The target is elongation factor 1-beta from a Candidatus Bathyarchaeota archaeon: MRILGGICMGRVMATIRVFPSTTEEDLNLLVESIDAKLPSEARLYTYRREPIAFGIEALILEVIVPEETMGEVLDRVEEAIRSVEGVSEVEVILTRRV

The starting binder is a nanobody of 124 residues: QVQLVESGGGLVQTGDSLRLSCAASGRISGITMMGWFRQAPGKERELVAAIEWPRGITYYADFAKGRFTISRDNAKNMLYLRMSSLKPEDTAVYYCAAEARIIVGGEKQSVIYWGQGTQVTVSS

The predicted pose of the binder on its target:
């Protein structure tokens, strides 16, 4: 937790599952497109692939956001991710304070 | 065991639409994904579209985006593929498939069940 001017600036790690819209999506390029569209308050920490079925994979993103504005920022993160060509659906799996 | 039965294939002209149907029966509670594959003469079988259960998230091959729509009727245990703007390149045998998680010897495993296929032929 960082303190600035007497205000506690907590951080939250959001685990987000991203489902590609095509079976042949280049997930590395998809991550690059997602990262470019994240709001300035959010930071992509890491990502991994998650097998689903039929050889299809989803992305699992770990995104850091401020605790104080988590709800608003995560809404904008989800909207940003959904706006990327190649994304079918976005699901916030969990959040945890970091 | 899951049984899958396709219907709705046939001979159509370029630009036509068709709806394929797949009836699922048997022990369907373990199904996590259903989809349509196709195989043209001399080609490998390829995924056309899939729909995930229970969320209903859909996936499409690049060639299918904008032209094909996969959907599921959970009450009737039916899977559909609506194909529009058909081209001769879409000529193939179309297969319904289901992936299920089952327990074999105390371990979770994935099994894919296949229908027998339905022919779609698109003439010029």
């Amino acid at each position: 937790m960082r303190i600035l001017g007497g205000i506690c600036m907590g951080r939250v790690m959001a685990t987000i599952r991203v489902f590609p819209s095509t079976t042949e999506e280049d997930l590395n390029l998809l991550v690059e497109s997602i990262d470019a569209k994240l709001p300035s308050e959010a930071r992509l920490y890491t990502y991994r692939r998650e097998p689903i079925a039929f050889g299809i994979e989803a992305l699992i993103l770990e995104v850091i956001v401020p605790e104080e504005t988590m709800g608003e920022v995560l809404d904008r993160v989800e909207e940003a991710i959904r706006s990327v060509e190649g994304v079918s659906e976005v699901e916030v799996i969990l959040t945890r304070r970091v | 065991q899951v049984q899958l039965v396709e219907s709705g294939g046939g001979l159509v002209q370029t630009g036509d639409s068709l709806r394929l149907s797949c009836a699922a029966s048997g022990r369907i509670s373990g199904i996590t994904m259903m989809g349509w594959f196709r195989q043209a003469p001399g080609k490998e079988r390829e995924l056309v579209a899939a729909i995930e259960w229970p969320r209903g998230i859909t996936y499409y091959a690049d060639f299918a985006k904008g032209r094909f729509t996969i959907s599921r009727d959970n009450a009737k245990n039916m899977l559909y593929l609506r194909m529009s703007s058909l081209k001769p390149e879409d000529t193939a045998v179309y297969y319904c498939a289901a992936e299920a998680r089952i327990i074999v010897g105390g371990e979770k495993q994935s099994v894919i069940y296949w229908g027998q296929g339905t022919q779609v032929t698109v003439s010029s």

The site spans the target's strands and loops. Target F54 sits in a loop, and the nanobody surrounds it with framework and CDR side chains. Nearby are the nonpolar target residues F19, I52 and I56, the charged R17, E89 and E91, and a polar loop from S21 to E24.

Every structure here is modelled, and every effect comes from a computed interface score with no experiment behind it. Numbering runs sequentially along each chain, not by an antibody scheme. Each round makes substitutions in the current lead, which is initially the starting nanobody.

Round 1 makes M33V in CDR1 and V111S in CDR3, and predicted binding is essentially unchanged. The shorter valine keeps target A53 and F54 but no longer reaches target I52, while position 111 has no stable contact either way. Binder Y60 also loses its backbone hydrogen bond to target S21. The starting design stays.

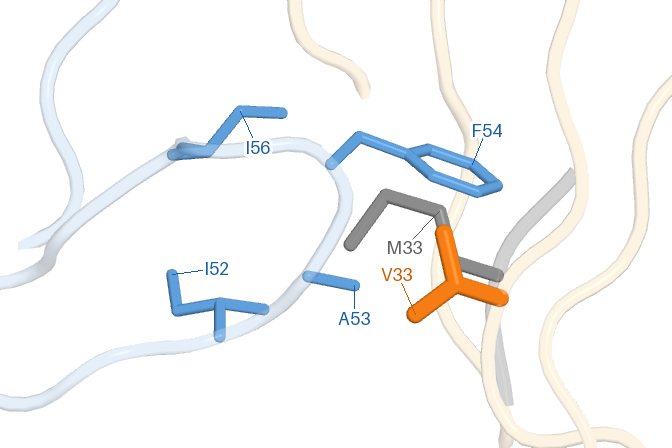
M33V beside target I52, A53, F54 and I56, with the old side chain gray, the new one orange and the target blue. Dashes in these pictures mark polar contacts in a single prediction; a bond that most other predictions lack is treated as absent in the text.

Round 2 pairs M33V with E99H in CDR3, and predicted binding is improved. Histidine still lies against target A53 and F54, though the glutamate's hydrogen bond to the F54 backbone is gone. A ring may suit this nonpolar spot better than an acid, but E99H is not tested alone. Both substitutions enter the current lead.

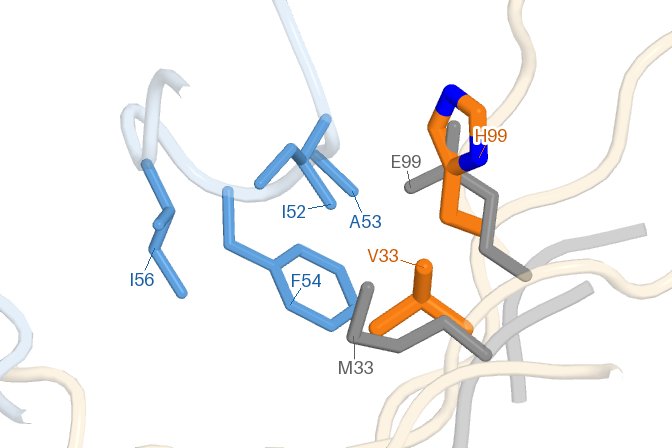
M33V and E99H with target I52, A53, F54 and I56.

Round 3 tries G35R in CDR1 and Y59W in CDR2, which are strongly disfavored by the calculation. The model cannot place the nanobody with confidence. Binder G35 grazes target F54, and binder Y59 rests on target P20, I52 and I56, so extra bulk at either could crowd the interface.

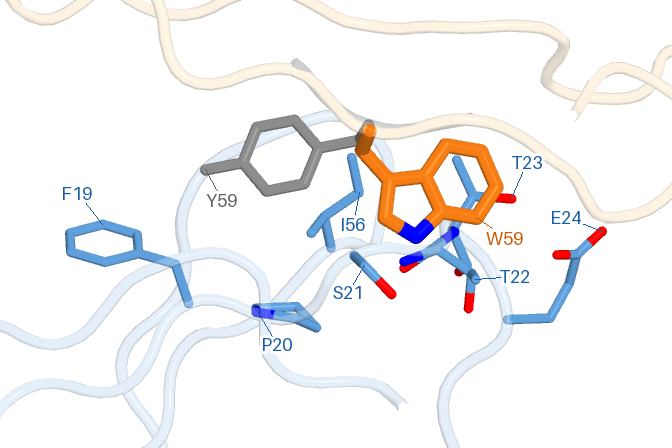
Y59W laid onto the earlier pose, near target F19 through E24 and I56.

In round 4, G35Y with A50V in CDR2 is predicted to destabilize the complex severely, again leaving no reliable pose. Both original residues are small and border target F54, so their replacements may take up room its ring needs.

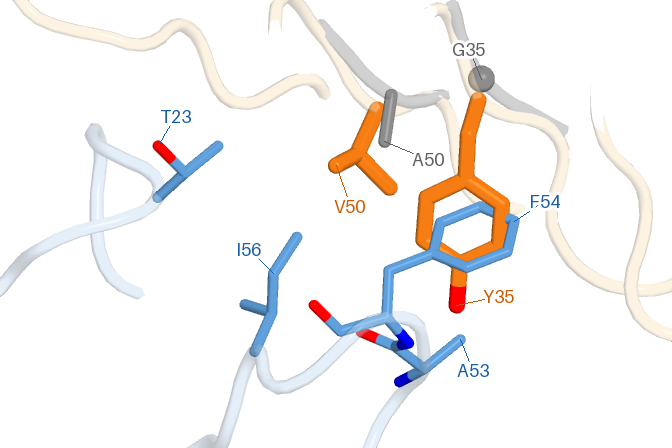
A50V and G35Y laid onto the earlier pose, near target A53, F54 and I56.

Round 5 brings R55Y in CDR2 and A97P in CDR3, and predicted binding is reduced. Tyrosine keeps target F19 and removes a like-charge pairing with target R17, but trades the salt bridge to target E91 for a hydrogen bond. Proline still meets target F54, while the binder's framework L47 loses its contacts. Either loss could matter.

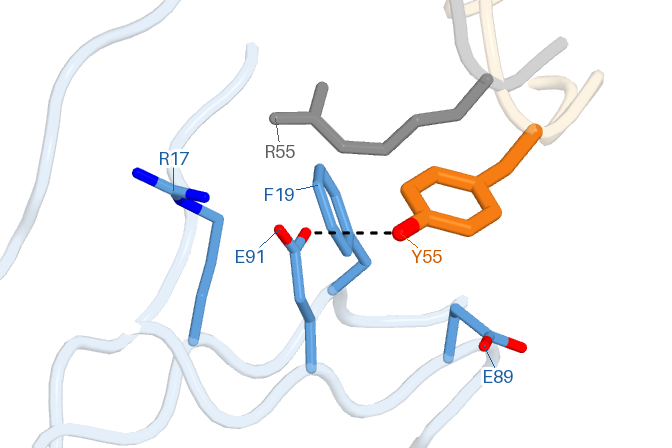
R55Y with target R17, F19, E89 and E91.

Round 6 combines R55F, I57V and T58A in CDR2 with R101V in CDR3, and is far inferior by the score. Phenylalanine lies against target F19, E89 and E91 but cannot form a salt bridge. V57 falls short of target E89, and binder A50 loses target F54. Positions 58 and 101 have little or no contact.

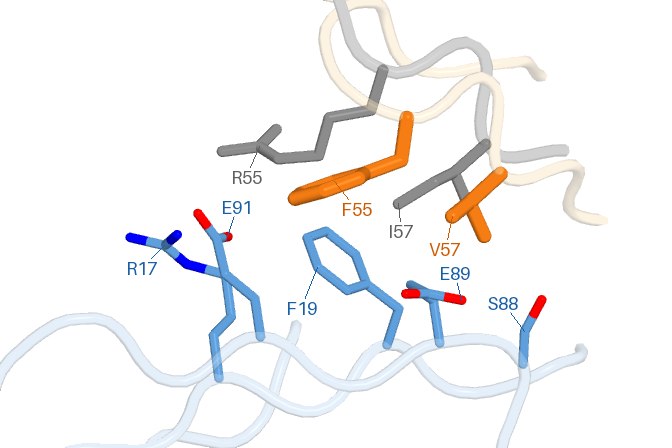
R55F and I57V with target F19, E89 and E91.

In round 7, R55F with E107I in CDR3 is predicted to diminish binding. The new ring touches only target E91, and binder A50 and Y59 lose target F54 and P20, respectively. Position 107 makes no lasting contact, so the missing salt bridge is a plausible cause.

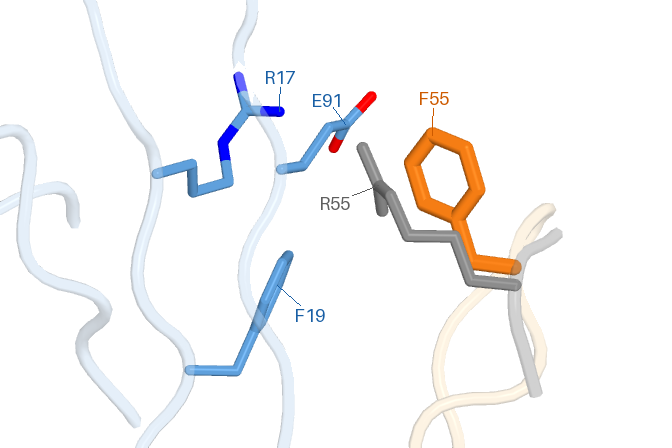
R55F with target R17, F19 and E91.

Round 8 makes A50V and, in CDR3, I112N, and the pair is disfavored by the calculation. Valine contacts target I56 instead of F54, while the polar asparagine stays against F54. That ring gains binder W114 but loses binder L47, suggesting a less suitable arrangement of its pocket.

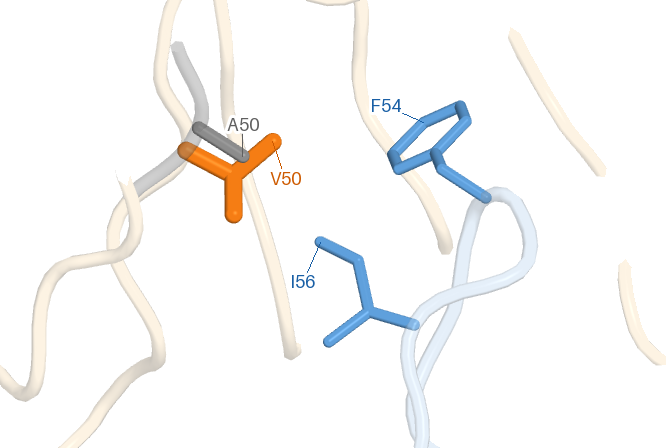
A50V with target F54 and I56.

Round 9 tries T32V in CDR1 with R55F, H99Y and I112T, and predicted binding is sharply reduced. Tyrosine keeps the histidine's contacts and V32 has no steady partner. However, T112 only brushes target F54, and the salt bridge to target E91 disappears again.

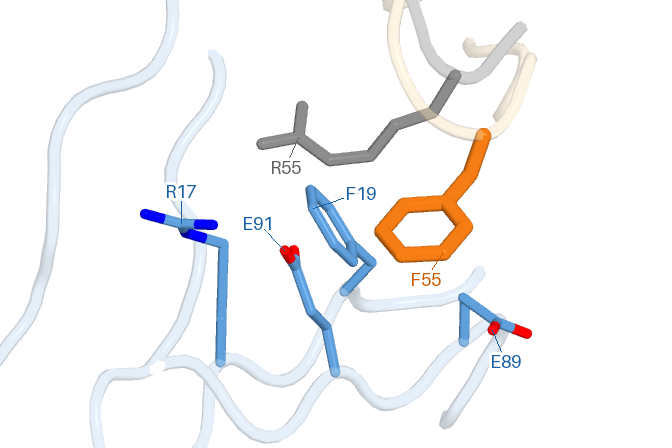
R55F with target R17, F19, E89 and E91.

Round 10, M34I in CDR1 with T58N, is inferior by the score. Both positions barely reach the target before or after. Binder A50 loses target F54 and binder Y59 loses target P20, so the effect may be indirect.

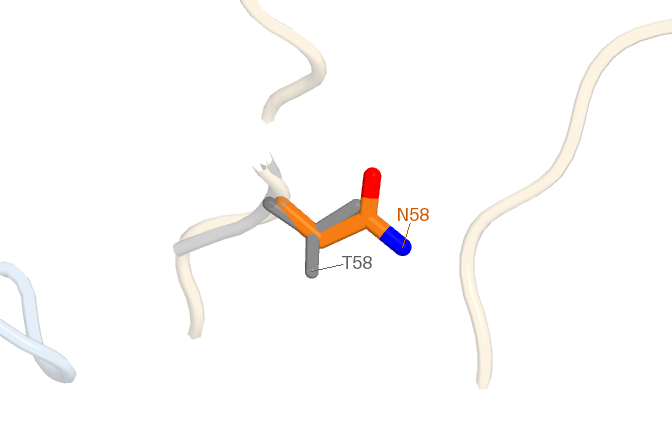
T58N, with no target residue close enough to draw.

Round 11 joins T58A with I112T and is predicted to stabilize the complex. Alanine only skims target S21, and threonine has less contact with target F54 than isoleucine had, so the contacts do not explain the gain. The current lead now carries M33V, T58A, E99H and I112T.

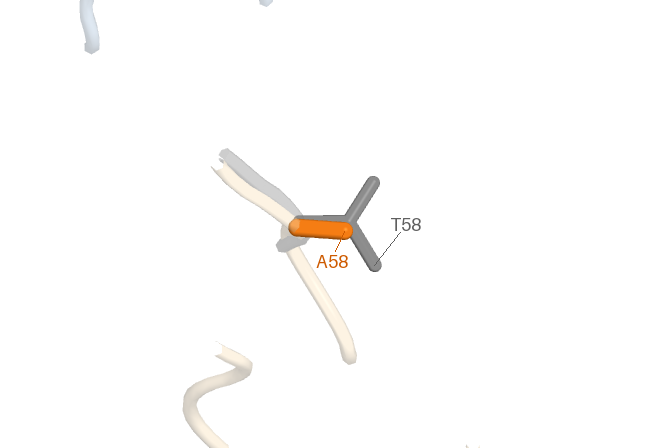
T58A, with no target residue near enough to show.

In round 12, G35T and R101G are predicted to diminish binding greatly, and no dependable pose emerges. Binder R101 only grazes target P51 and I52 in the current lead. Even a threonine may be too much beside target F54, although a glycine could also loosen CDR3.

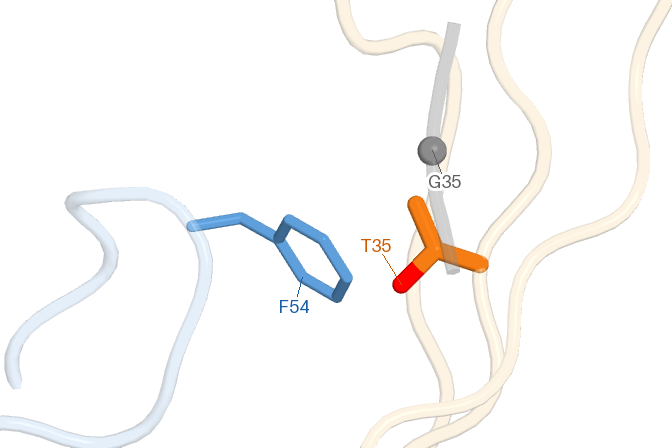
G35T beside target F54.

Round 13 makes G35P, A50E, I57N and Y59F, a set strongly disfavored by the calculation. The pose is uncertain, so there are no new contacts to read. A proline and an acid replace small residues bordering target F54, and a polar amide replaces the isoleucine on target F19. Any of these could be costly.

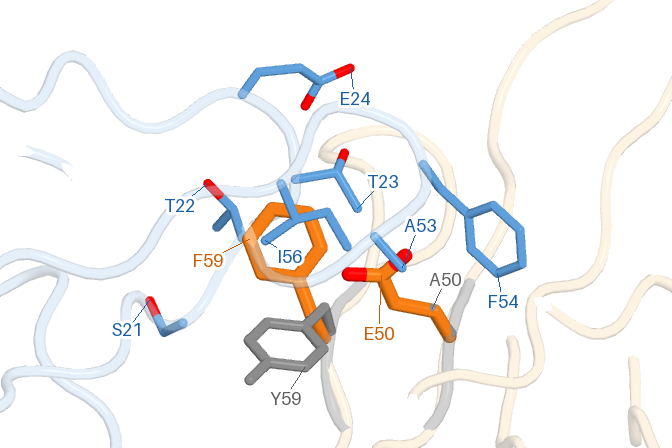
Y59F and A50E laid onto the earlier pose, near target S21 through E24, F54 and I56.

With G35D, R55F, Y59M and, in CDR3, A98G in round 14, predicted binding is greatly reduced. The model again settles on no pose. A charge beside target F54 is one suspect, along with removal of the arginine paired with target E91 and the tyrosine on target P20.

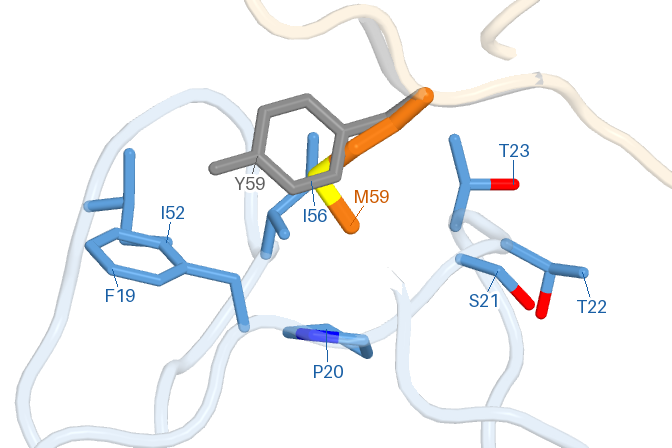
Y59M laid onto the earlier pose, near target F19, P20, I52 and I56.

Round 15 tests T32V and R55F, which prove far inferior by the score. V32 finds no stable contact, and F55 gives up target F19 and the salt bridge, merely resting on target E91. Elsewhere, binder A50 loses target F54, Y59 loses target I52, and Y60 loses its backbone hydrogen bond to target T23.

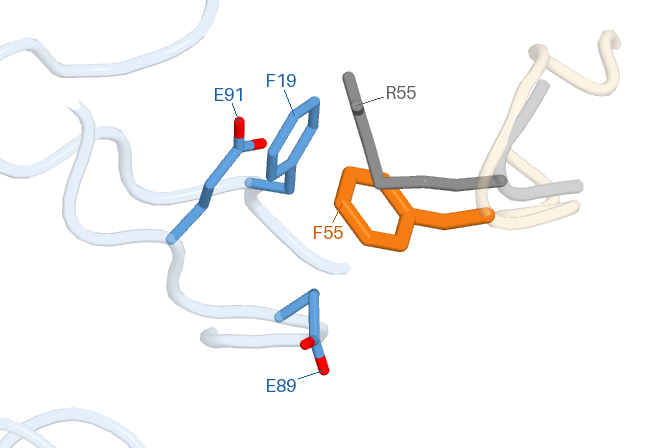
R55F with target F19, E89 and E91.

Round 16 combines G35D, A50P, Y59F and T112S, and is predicted to destabilize the complex severely. No trustworthy pose results. Three of these positions border target F54, and every replacement of binder G35 so far has ended this way, which suggests that the glycine leaves necessary space.

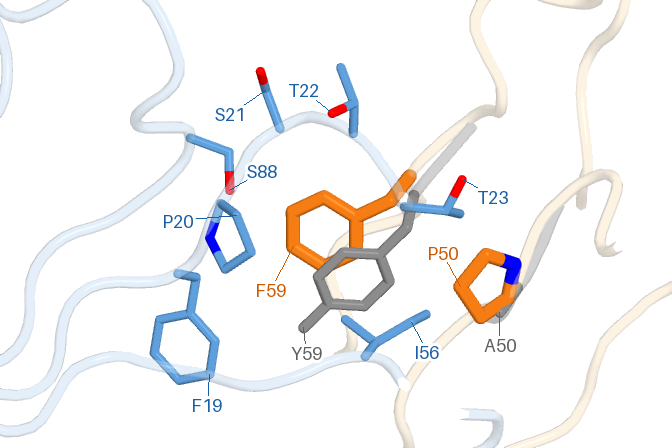
Y59F and A50P laid onto the earlier pose, near target F19 through T23 and I56.

Round 17 makes T32V and R55F together with E52I and P54K in CDR2, and is predicted to boost binding greatly. Binder positions 52 and 54 previously had no steady contact. Now the isoleucine lies on target F19 and I56, and the lysine forms a salt bridge with target E91. Binder F55 covers target F19, E89 and E91, while V32 just brushes target I52. Binder Y59 gains a hydrogen bond to the backbone of target P20, although L47 loses its contacts.

The only differences from round 15 are E52I and P54K, so that pair accounts for the reversal, though their shares are unknown. Probably the lysine takes over the arginine's job, while the isoleucine replaces an acid next to a greasy surface. All four substitutions are carried forward.

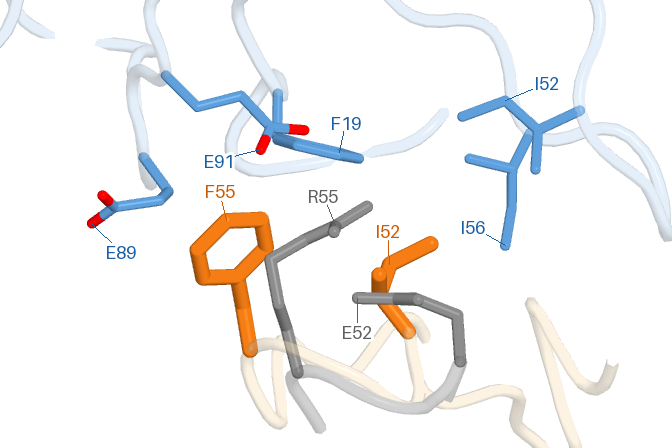
R55F and E52I with target F19, I52, I56, E89 and E91.

In round 18, V33I and F55H leave predicted binding about unchanged. I33 adds target I52 and I56 but drops A53, and the binder's own I52 loses target I56. Histidine keeps target F19 and E89 and hydrogen-bonds to E91. These trades may cancel, and the current lead stays.

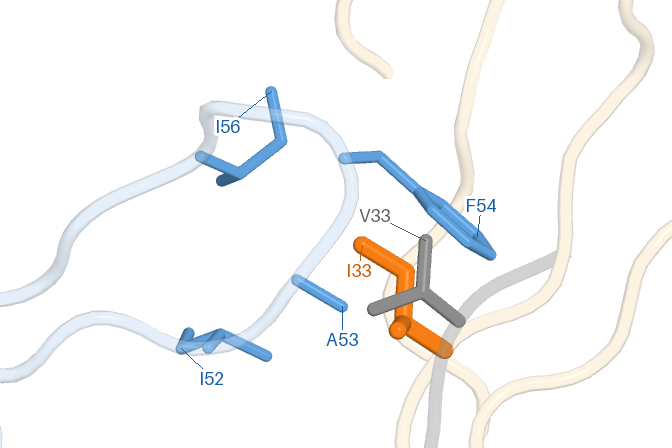
V33I with target I52, A53, F54 and I56.

Round 19 tries A50L, I52W, R101K and T112P, and is strongly disfavored by the calculation. Leucine and tryptophan both touch more target residues than their predecessors, but the added bulk may strain the fit. Lysine keeps the salt bridge that R101 now makes to target E50, yet loses its hydrogen bond to the backbone of target P51. Proline loses contact with target F54.

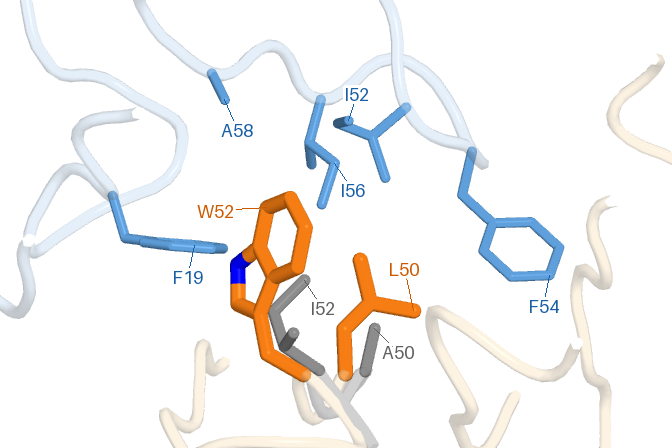
I52W and A50L with target F19, I52, F54, I56 and A58.

The best design is the one from round 17, carrying T32V, M33V, E52I, P54K, R55F, T58A, E99H and I112T. Its modelled interface is confident, and it is far superior to the start by the score: QVQLVESGGGLVQTGDSLRLSCAASGRISGIVVMGWFRQAPGKERELVAAIIWKFGIAYYADFAKGRFTISRDNAKNMLYLRMSSLKPEDTAVYYCAAHARIIVGGEKQSVTYWGQGTQVTVSS

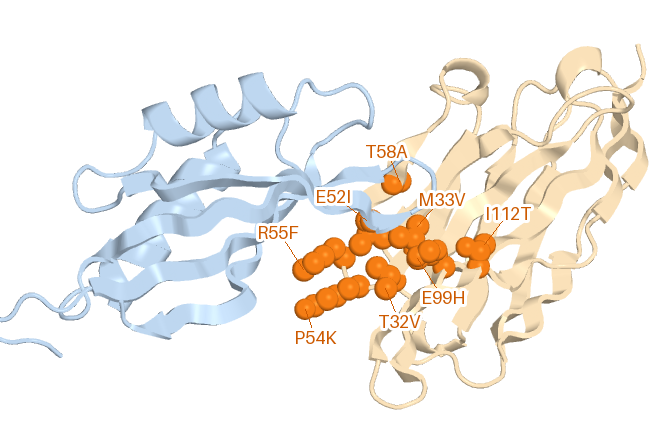
The final complex, with the target pale blue, the binder pale orange and side chains that differ from the start as orange spheres.

The predictions favor a roomy, largely nonpolar pocket for target F54, lined by binder V33, F37, A50, A97, H99 and T112. Keep glycine at 35 and alanine at 50. Every variant with something larger there scores worse, though always alongside other substitutions.

Around target F19 and I56, the calculation favors isoleucines at binder positions 52 and 57 and a ring at 55, where phenylalanine and histidine both appear workable. Binder Y59 lies along target S21 to T23 and hydrogen-bonds to the P20 backbone, though its replacements are never tested apart from G35 changes.

The target's acids are best met with positive charges: binder K54 for target E91, R101 for E50 and framework K65 for E24. Above all, the predictions argue against crowding target F54, and against removing the charge at binder position 55 unless another residue pairs with target E91.